# A nanobody on an acidic helical surface

A surface rich in carboxylates poses a chemical problem: these groups are well solvated, and a binder that covers them must replace the water it removes. The site studied here, on a phage tail assembly chaperone-like domain-containing protein from an unclassified Caudoviricetes virus, mixed such acids with neutral polar and nonpolar side chains across helices and loops.

Target sequence: MKTHIVNCKTGKSEIKDLTSEEISKVEEEKKLWNEKAFDRSMQRLRINRNNKLAETDFFSLSDVTMSSEMETYRQELRDITEGLTTVEQVEAVEFPAKPS

Starting nanobody: QVQLVESGGGLVQAGGSLRLSCAASGSIIYIIRMGWYRQAPGKQRELVATISSGGRITYADSVKGRFTISRDNAKNTVYLQMNSLKPEDTAVYYCRHRLLTKYKYGPYWGQGTQVTVSS

Predicted structure:
């Protein structure tokens, strides 16, 4: 990995290898940037999931009997984030179909 | 890529038992929920049982107390132990899983296995 430097006394540009410390810092910054993107994508997924749960909250009322299909749908929504570790995985999520 | 294959179906007399298996194969990262559905002739496909990765189980009312779902995560296999079988249980049984691959997180279906319960 290389960088351009300019010698302030001569005005000449030079190409120089990054030190081990500079390489480590670049890799750490890249990791943090990627982690924040994942957190944002997960937050968006949770919002969408919570909206879908809210659409069916009527069936969770104490005097309403919830079908096994609706119970399973809501469980799948609650579990939708399980096992996801990358932005690509989050973007590949297909929400379960709402039962009739 | 991903295949779900059911086995263990067959003909059995009322009051008997069968054990269904569904093995999942292919490039699977994670299986979030495993399940069984069935479809009798002329009827809509209906839920029978599901089990999540955390062990949360749901049964249809019609099978509670008679059927037991379990999973073996090491083999990516789900089982349905069906006891006290009735003619009304006659159907094609499908496994359905919600799982994560490189390109999709969503439902996958097996081809089905016939269960016939004679009176």

Numbering runs sequentially along each chain, without an antibody scheme. All structures and binding changes came from a computational model that judged predicted interfaces, and none was measured. Each candidate was built from and compared with the best design so far, called the template. Mutations were always in the nanobody.

## CDR3 and the neighbouring CDR2 strand

The first candidate, R96->F, replaced a CDR3 arginine that formed a salt bridge with the target's E76. It ranked lower, and no reliable complex emerged. Phenylalanine cannot pair with a carboxylate, so the lost bridge was the likely cost.

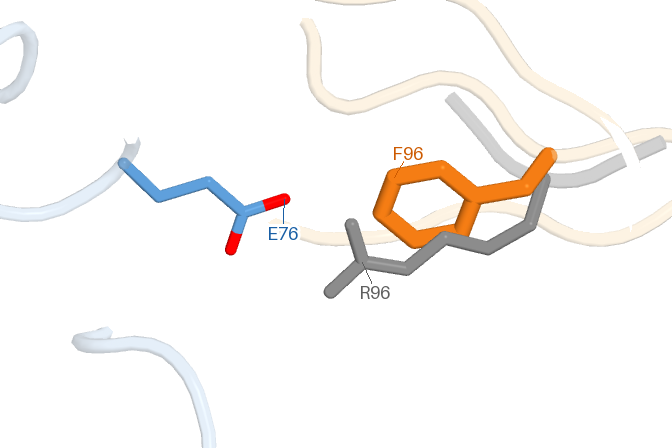
R96->F beside the target's E76, with the old side chain gray, the new one orange and target residues blue. Only one of the repeated predictions is pictured each time, with dashes for its possible hydrogen bonds; the text counts only contacts that most of the models share.

T50->L + Y103->F changed a CDR2 residue that grazed the target's T72 and a CDR3 residue that grazed its A92. Predicted affinity was far lower, with no dependable pose. Both mutations removed a hydroxyl, but such faint original contacts did not explain the drop.

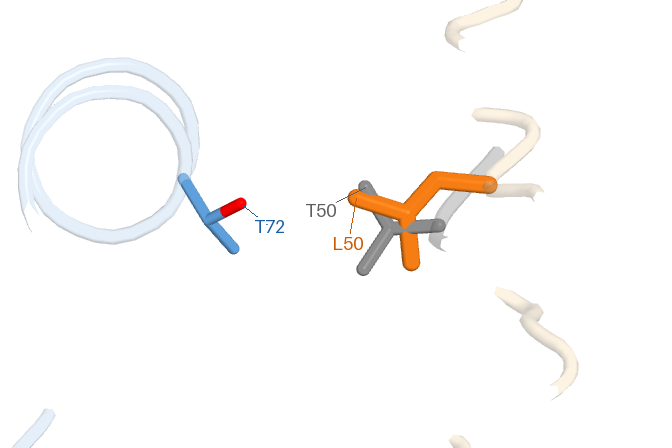
T50->L near the target's T72.

In Y59->V + L100->S, the CDR2 tyrosine had only brushed the target's S68, whereas the CDR3 leucine had packed against its L84 and Q89. The pair was predicted to weaken binding greatly, and the model could not settle on a complex. Serine may have been too small and polar for that patch, though the valine could also have contributed.

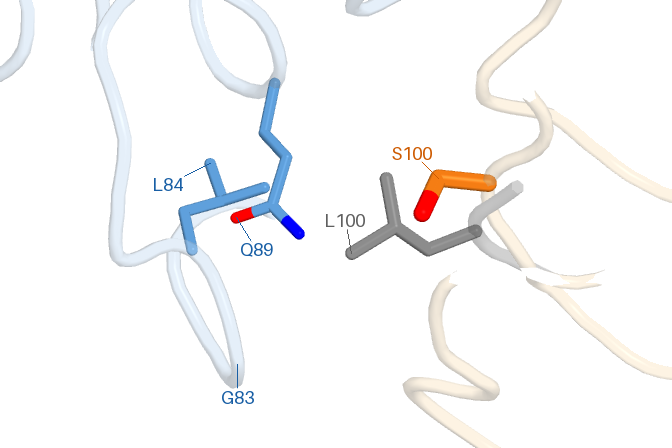
L100->S with the target's G83, L84 and Q89.

G54->R + Y103->T altered a CDR2 glycine with no steady contact, along with the tyrosine near the target's A92. This candidate ranked far higher and became the template. R54 lay at the fringe of the target's D79 and E82, T103 still only grazed A92, and the nanobody's Y105 gained a hydrogen bond to the E82 backbone. Positive charge near these acids plausibly helped, but neither mutation was tested alone.

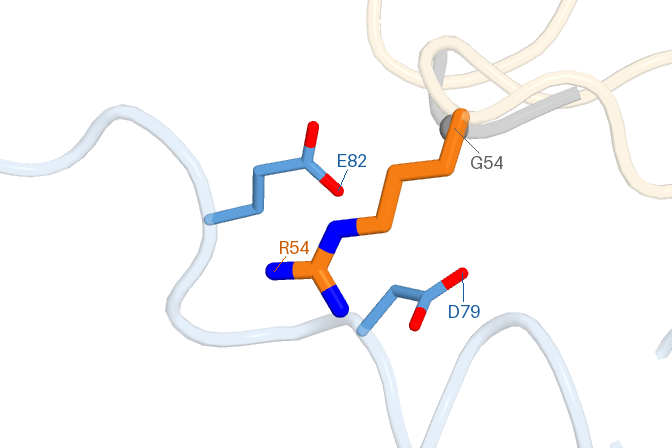
G54->R near the target's D79 and E82.

Next came S53->H + R54->N + L100->P. S53, in CDR2, had hydrogen-bonded to the target's E82, R54 had skirted D79 and E82, and L100 had rested on L84 and Q89. Predicted affinity fell steeply, and no trustworthy pose remained. The lost charge, a disturbed hydrogen bond or proline's constraint on CDR3 could each have been responsible.

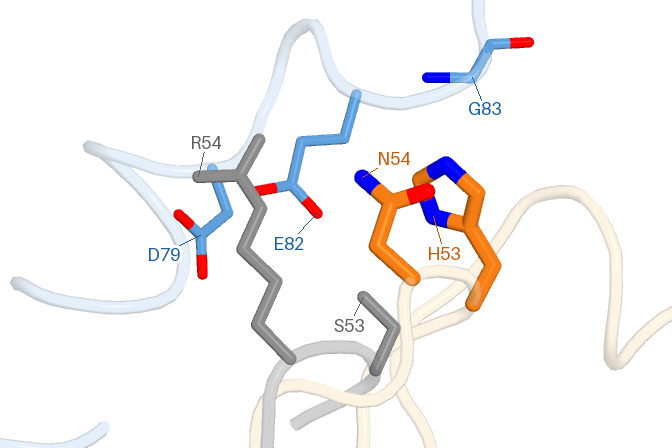
S53->H + R54->N with the target's D79, E82 and G83.

## Along the helix and the loop around E94

T58->N + R98->Y + K104->H spanned the site. In CDR2, T58 had touched the target's S68 and hydrogen-bonded to Q75. In CDR3, R98 had packed on E76 and bonded to the E94 backbone, while K104 had made only glancing contact with A92 and E94. The combination was predicted to strengthen binding and was carried forward.

N58 packed on the target's E71 and hydrogen-bonded to T72 and Q75. Y98 kept the backbone bond while covering E76, I80, F95 and P96, and H104 bonded to E94. Elsewhere, the nanobody's T50 gained a bond to T72, and its R33 lost a salt bridge with D79. Broader packing and neutral hydrogen bonds apparently outweighed the lost charges, although the credit could not be divided.

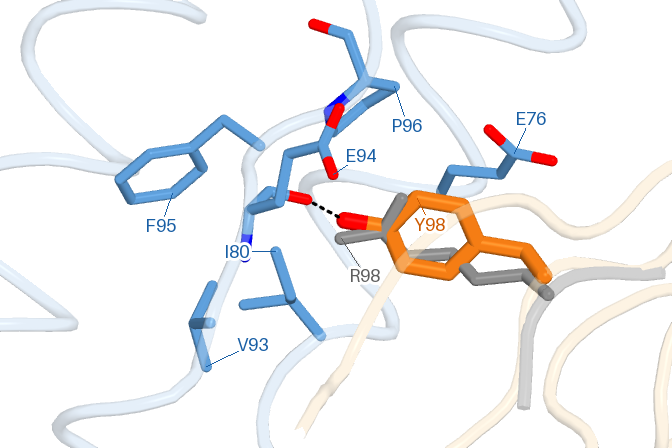
R98->Y among the target's E76, I80, E94, F95 and P96.

T50->S removed a methyl group from the residue now hydrogen-bonded to the target's T72. Predicted affinity was essentially unchanged, and the template stayed. Serine preserved the bond, suggesting that the hydroxyl mattered more than the methyl.

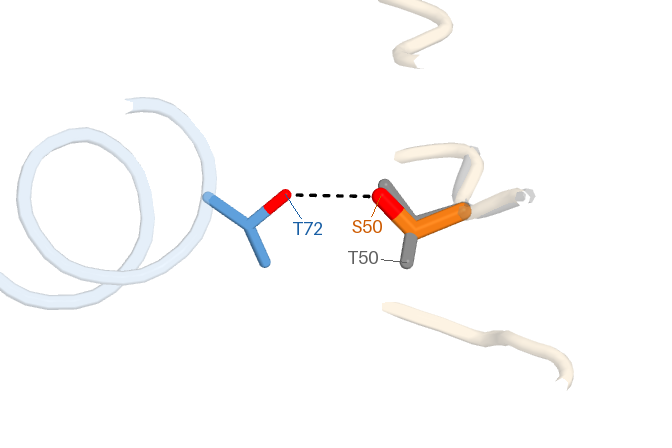
T50->S beside the target's T72.

Y30->H + R33->N lay in CDR1, where Y30 had bonded to the target's E82 and packed on E82 and G83, and R33 had bonded to Q75 and packed on Q75 and E76. The candidate ranked about level and was not adopted. H30 retained the E82 bond, and N33 bonded to Q75 and E76, so smaller polar groups seemed able to do similar work.

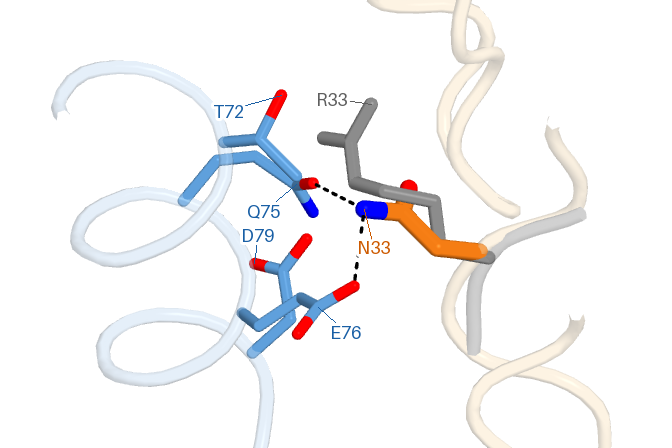
R33->N with the target's T72, Q75, E76 and D79.

S53->F + N58->K replaced the serine bonded to the target's E82 and the asparagine bonded to T72 and Q75. It ranked far lower. F53 packed against D79 and E82, and K58 formed a salt bridge with E71, but the original hydrogen bonds vanished, as did others from the nanobody's Y30, R33 and T50. New charge pairs apparently could not repay the damage to this network.

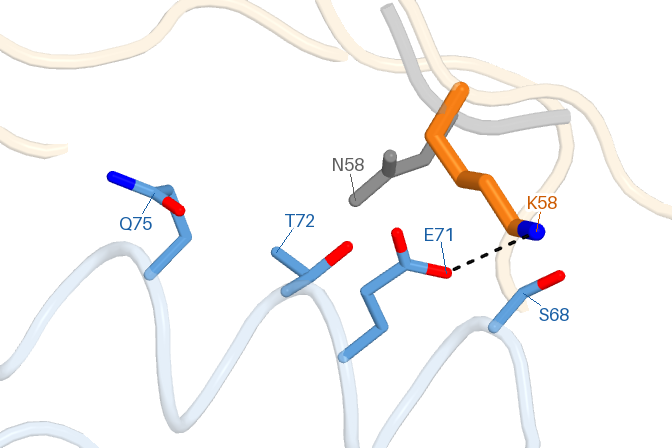
N58->K with the target's S68, E71, T72 and Q75.

Y98->K + H104->Y exchanged the ring spread over the target's E76, I80, F95 and P96, and the histidine bonded to E94. Binding was predicted to weaken sharply, without a credible pose. A flexible lysine might have covered that surface poorly, but its effect was not separated from the other mutation.

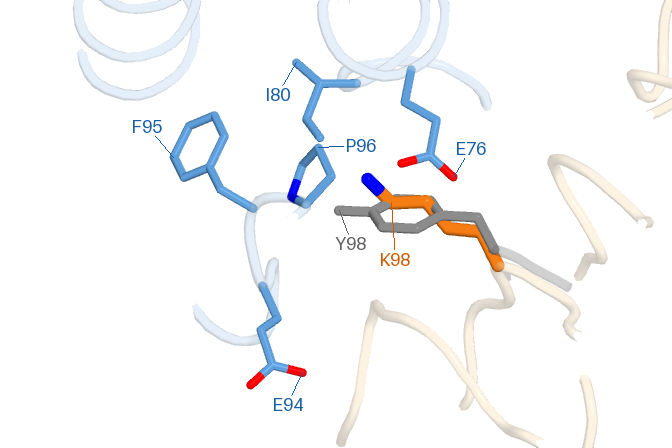
Y98->K with the target's E76, I80, F95 and P96.

In S52->N + S53->K + H104->K, the CDR2 serines had respectively brushed the target's D79 and bonded to E82, and the histidine had bonded to E94. Predicted affinity was lower. N52 remained marginal, K53 found no steady partner, and K104 made a salt bridge with E94. Added positive charge was thus no guarantee, and the lost bond at position 53 may have contributed.

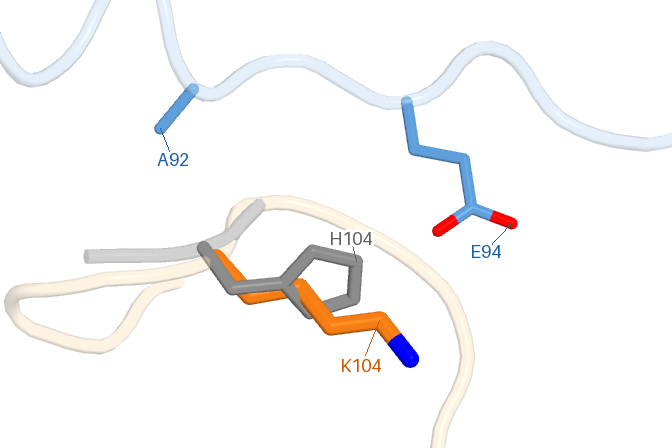
H104->K near the target's A92 and E94.

## The nonpolar patch and the middle of the helix

I32->F + Y105->L changed a CDR1 residue resting on the target's D79 and a deeply engaged CDR3 tyrosine. Y105 had packed on I80, L84 and V93, bonded to the backbones of I80 and E82, and paired its own backbone with A92 and E94. The candidate ranked much lower. L105 kept only the I80 and V93 packing and the E94 pairing, while F32 lay against D79 and E82. Leucine's shorter reach and missing hydroxyl probably hurt, as might a nonpolar ring beside acids.

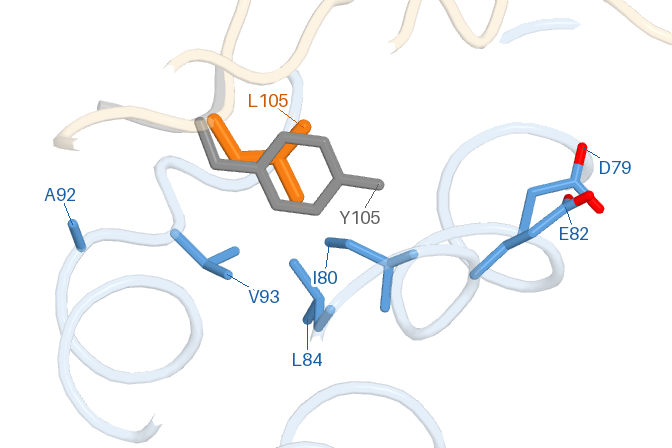
Y105->L with the target's I80, E82, L84, A92 and V93.

T50->E + Y98->V + Y105->V replaced the hydroxyl bonded to the target's T72 and both tyrosines that packed around I80. Predicted affinity was far lower, and no convincing complex formed. Valines presumably left gaps, and glutamate brought negative charge toward an already acidic helix.

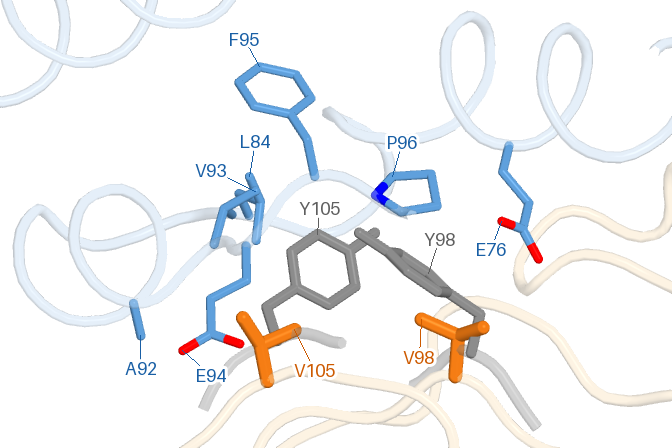
Y105->V + Y98->V with the target's E76, L84, V93, F95 and P96.

I32->N changed only the isoleucine lying on the target's D79. It was predicted to strengthen binding and became the template. N32 packed on E76 and hydrogen-bonded to its backbone, although some bonds elsewhere disappeared, including that from the nanobody's S53 to E82. An amide probably suited this polar stretch better than a hydrocarbon.

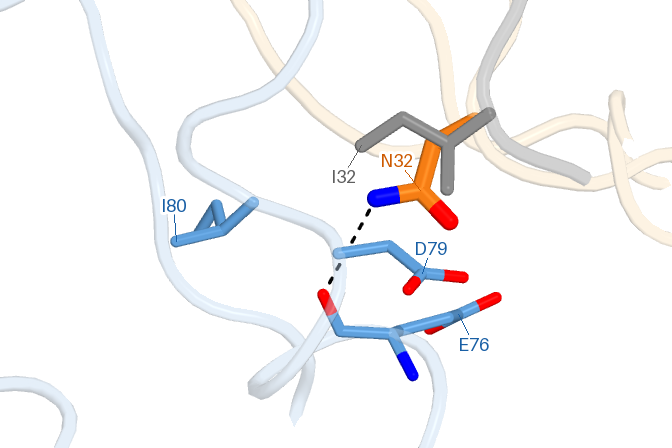
I32->N with the target's E76, D79 and I80.

Y98->K + H104->Y was then tried on this template, where Y98 covered the target's E76, I80 and P96 and bonded to the E94 backbone, and H104 bonded to E94. Again it ranked far lower, this time with an interpretable pose. Y104 kept a bond to E94, but K98 scarcely reached E76 and I80 and lost the backbone bond. That pointed to position 98 as the likelier cause.

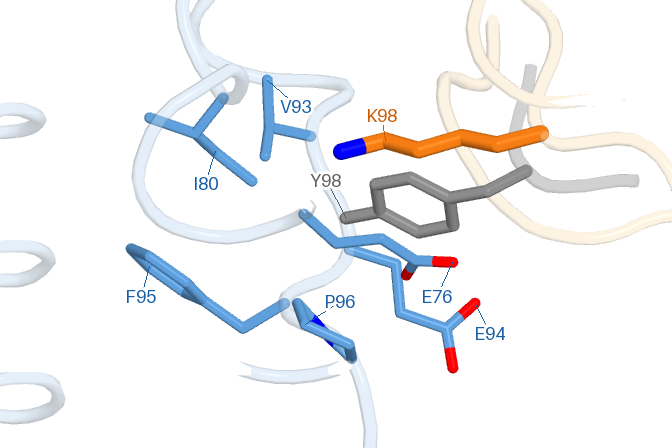
Y98->K with the target's E76, I80, E94 and P96.

Y30->K + N58->T + R96->Y altered the ring bonded to the target's E82, the amide bonded to T72 and Q75, and the arginine paired with E76. Predicted affinity dropped substantially. K30 bonded to the E82 backbone without the former packing, T58 merely packed on S68, and Y96 offered E76 a neutral hydrogen bond in place of the salt bridge. These losses probably added up.

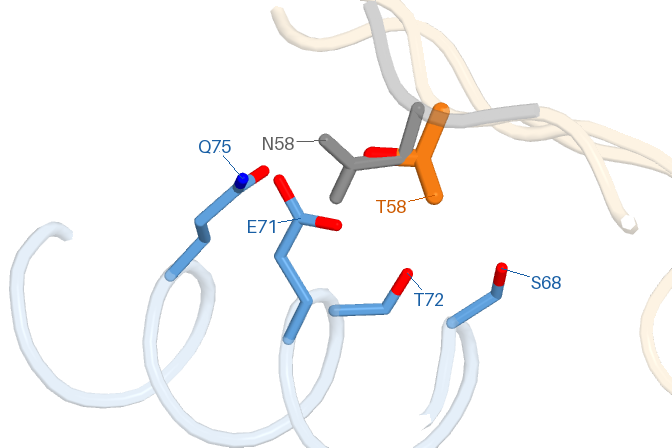
N58->T with the target's S68, E71, T72 and Q75.

N32->Q lengthened the amide bonded to the target's E76 backbone. The ranking hardly moved, and the template was retained. Q32 bonded to the backbones of both E76 and D79, while the nanobody's Y105 lost its bond to I80, so gains and losses may have cancelled.

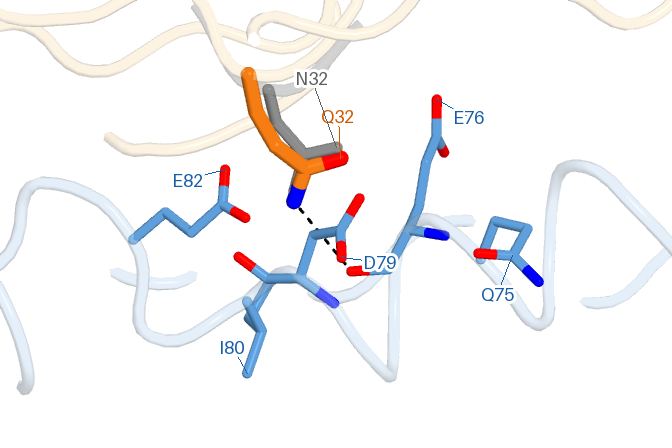
N32->Q with the target's E76, D79, I80 and E82.

## The whole interface

The best design carried I32->N + G54->R + T58->N + R98->Y + Y103->T + K104->H. It ranked far above the starting nanobody, with a confidently predicted interface in which R54 now formed a salt bridge with the target's E82.

Final nanobody: QVQLVESGGGLVQAGGSLRLSCAASGSIIYINRMGWYRQAPGKQRELVATISSRGRINYADSVKGRFTISRDNAKNTVYLQMNSLKPEDTAVYYCRHYLLTKTHYGPYWGQGTQVTVSS

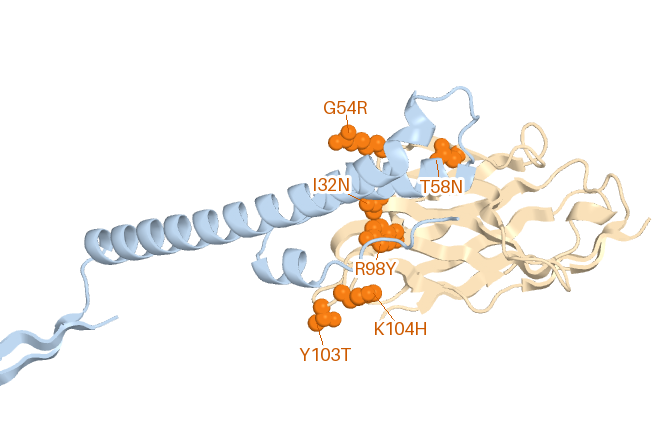
The final complex, with the target pale blue, the nanobody pale orange and side chains that differ from the start as orange spheres.

The predictions favored tyrosines at nanobody positions 98 and 105, which covered the target's I80, L84, V93 and P96 while bonding to its backbone, with leucine alongside at 100. Along the helix they favored neutral hydrogen bonders: asparagine or glutamine at 32, threonine or serine at 50, and asparagine at 58. Arginine suited 96, opposite E76, and probably 54, near E82. Histidine served at 104, while 30 and 33 tolerated smaller polar residues.

The predictions argued against shrinking the CDR3 packing residues, placing bulky groups at 50 or 53, removing the charge at 96, and trading established hydrogen bonds for lysines simply because the target was acidic. Most of these cautions came from combined mutations, so they were less certain for any single position.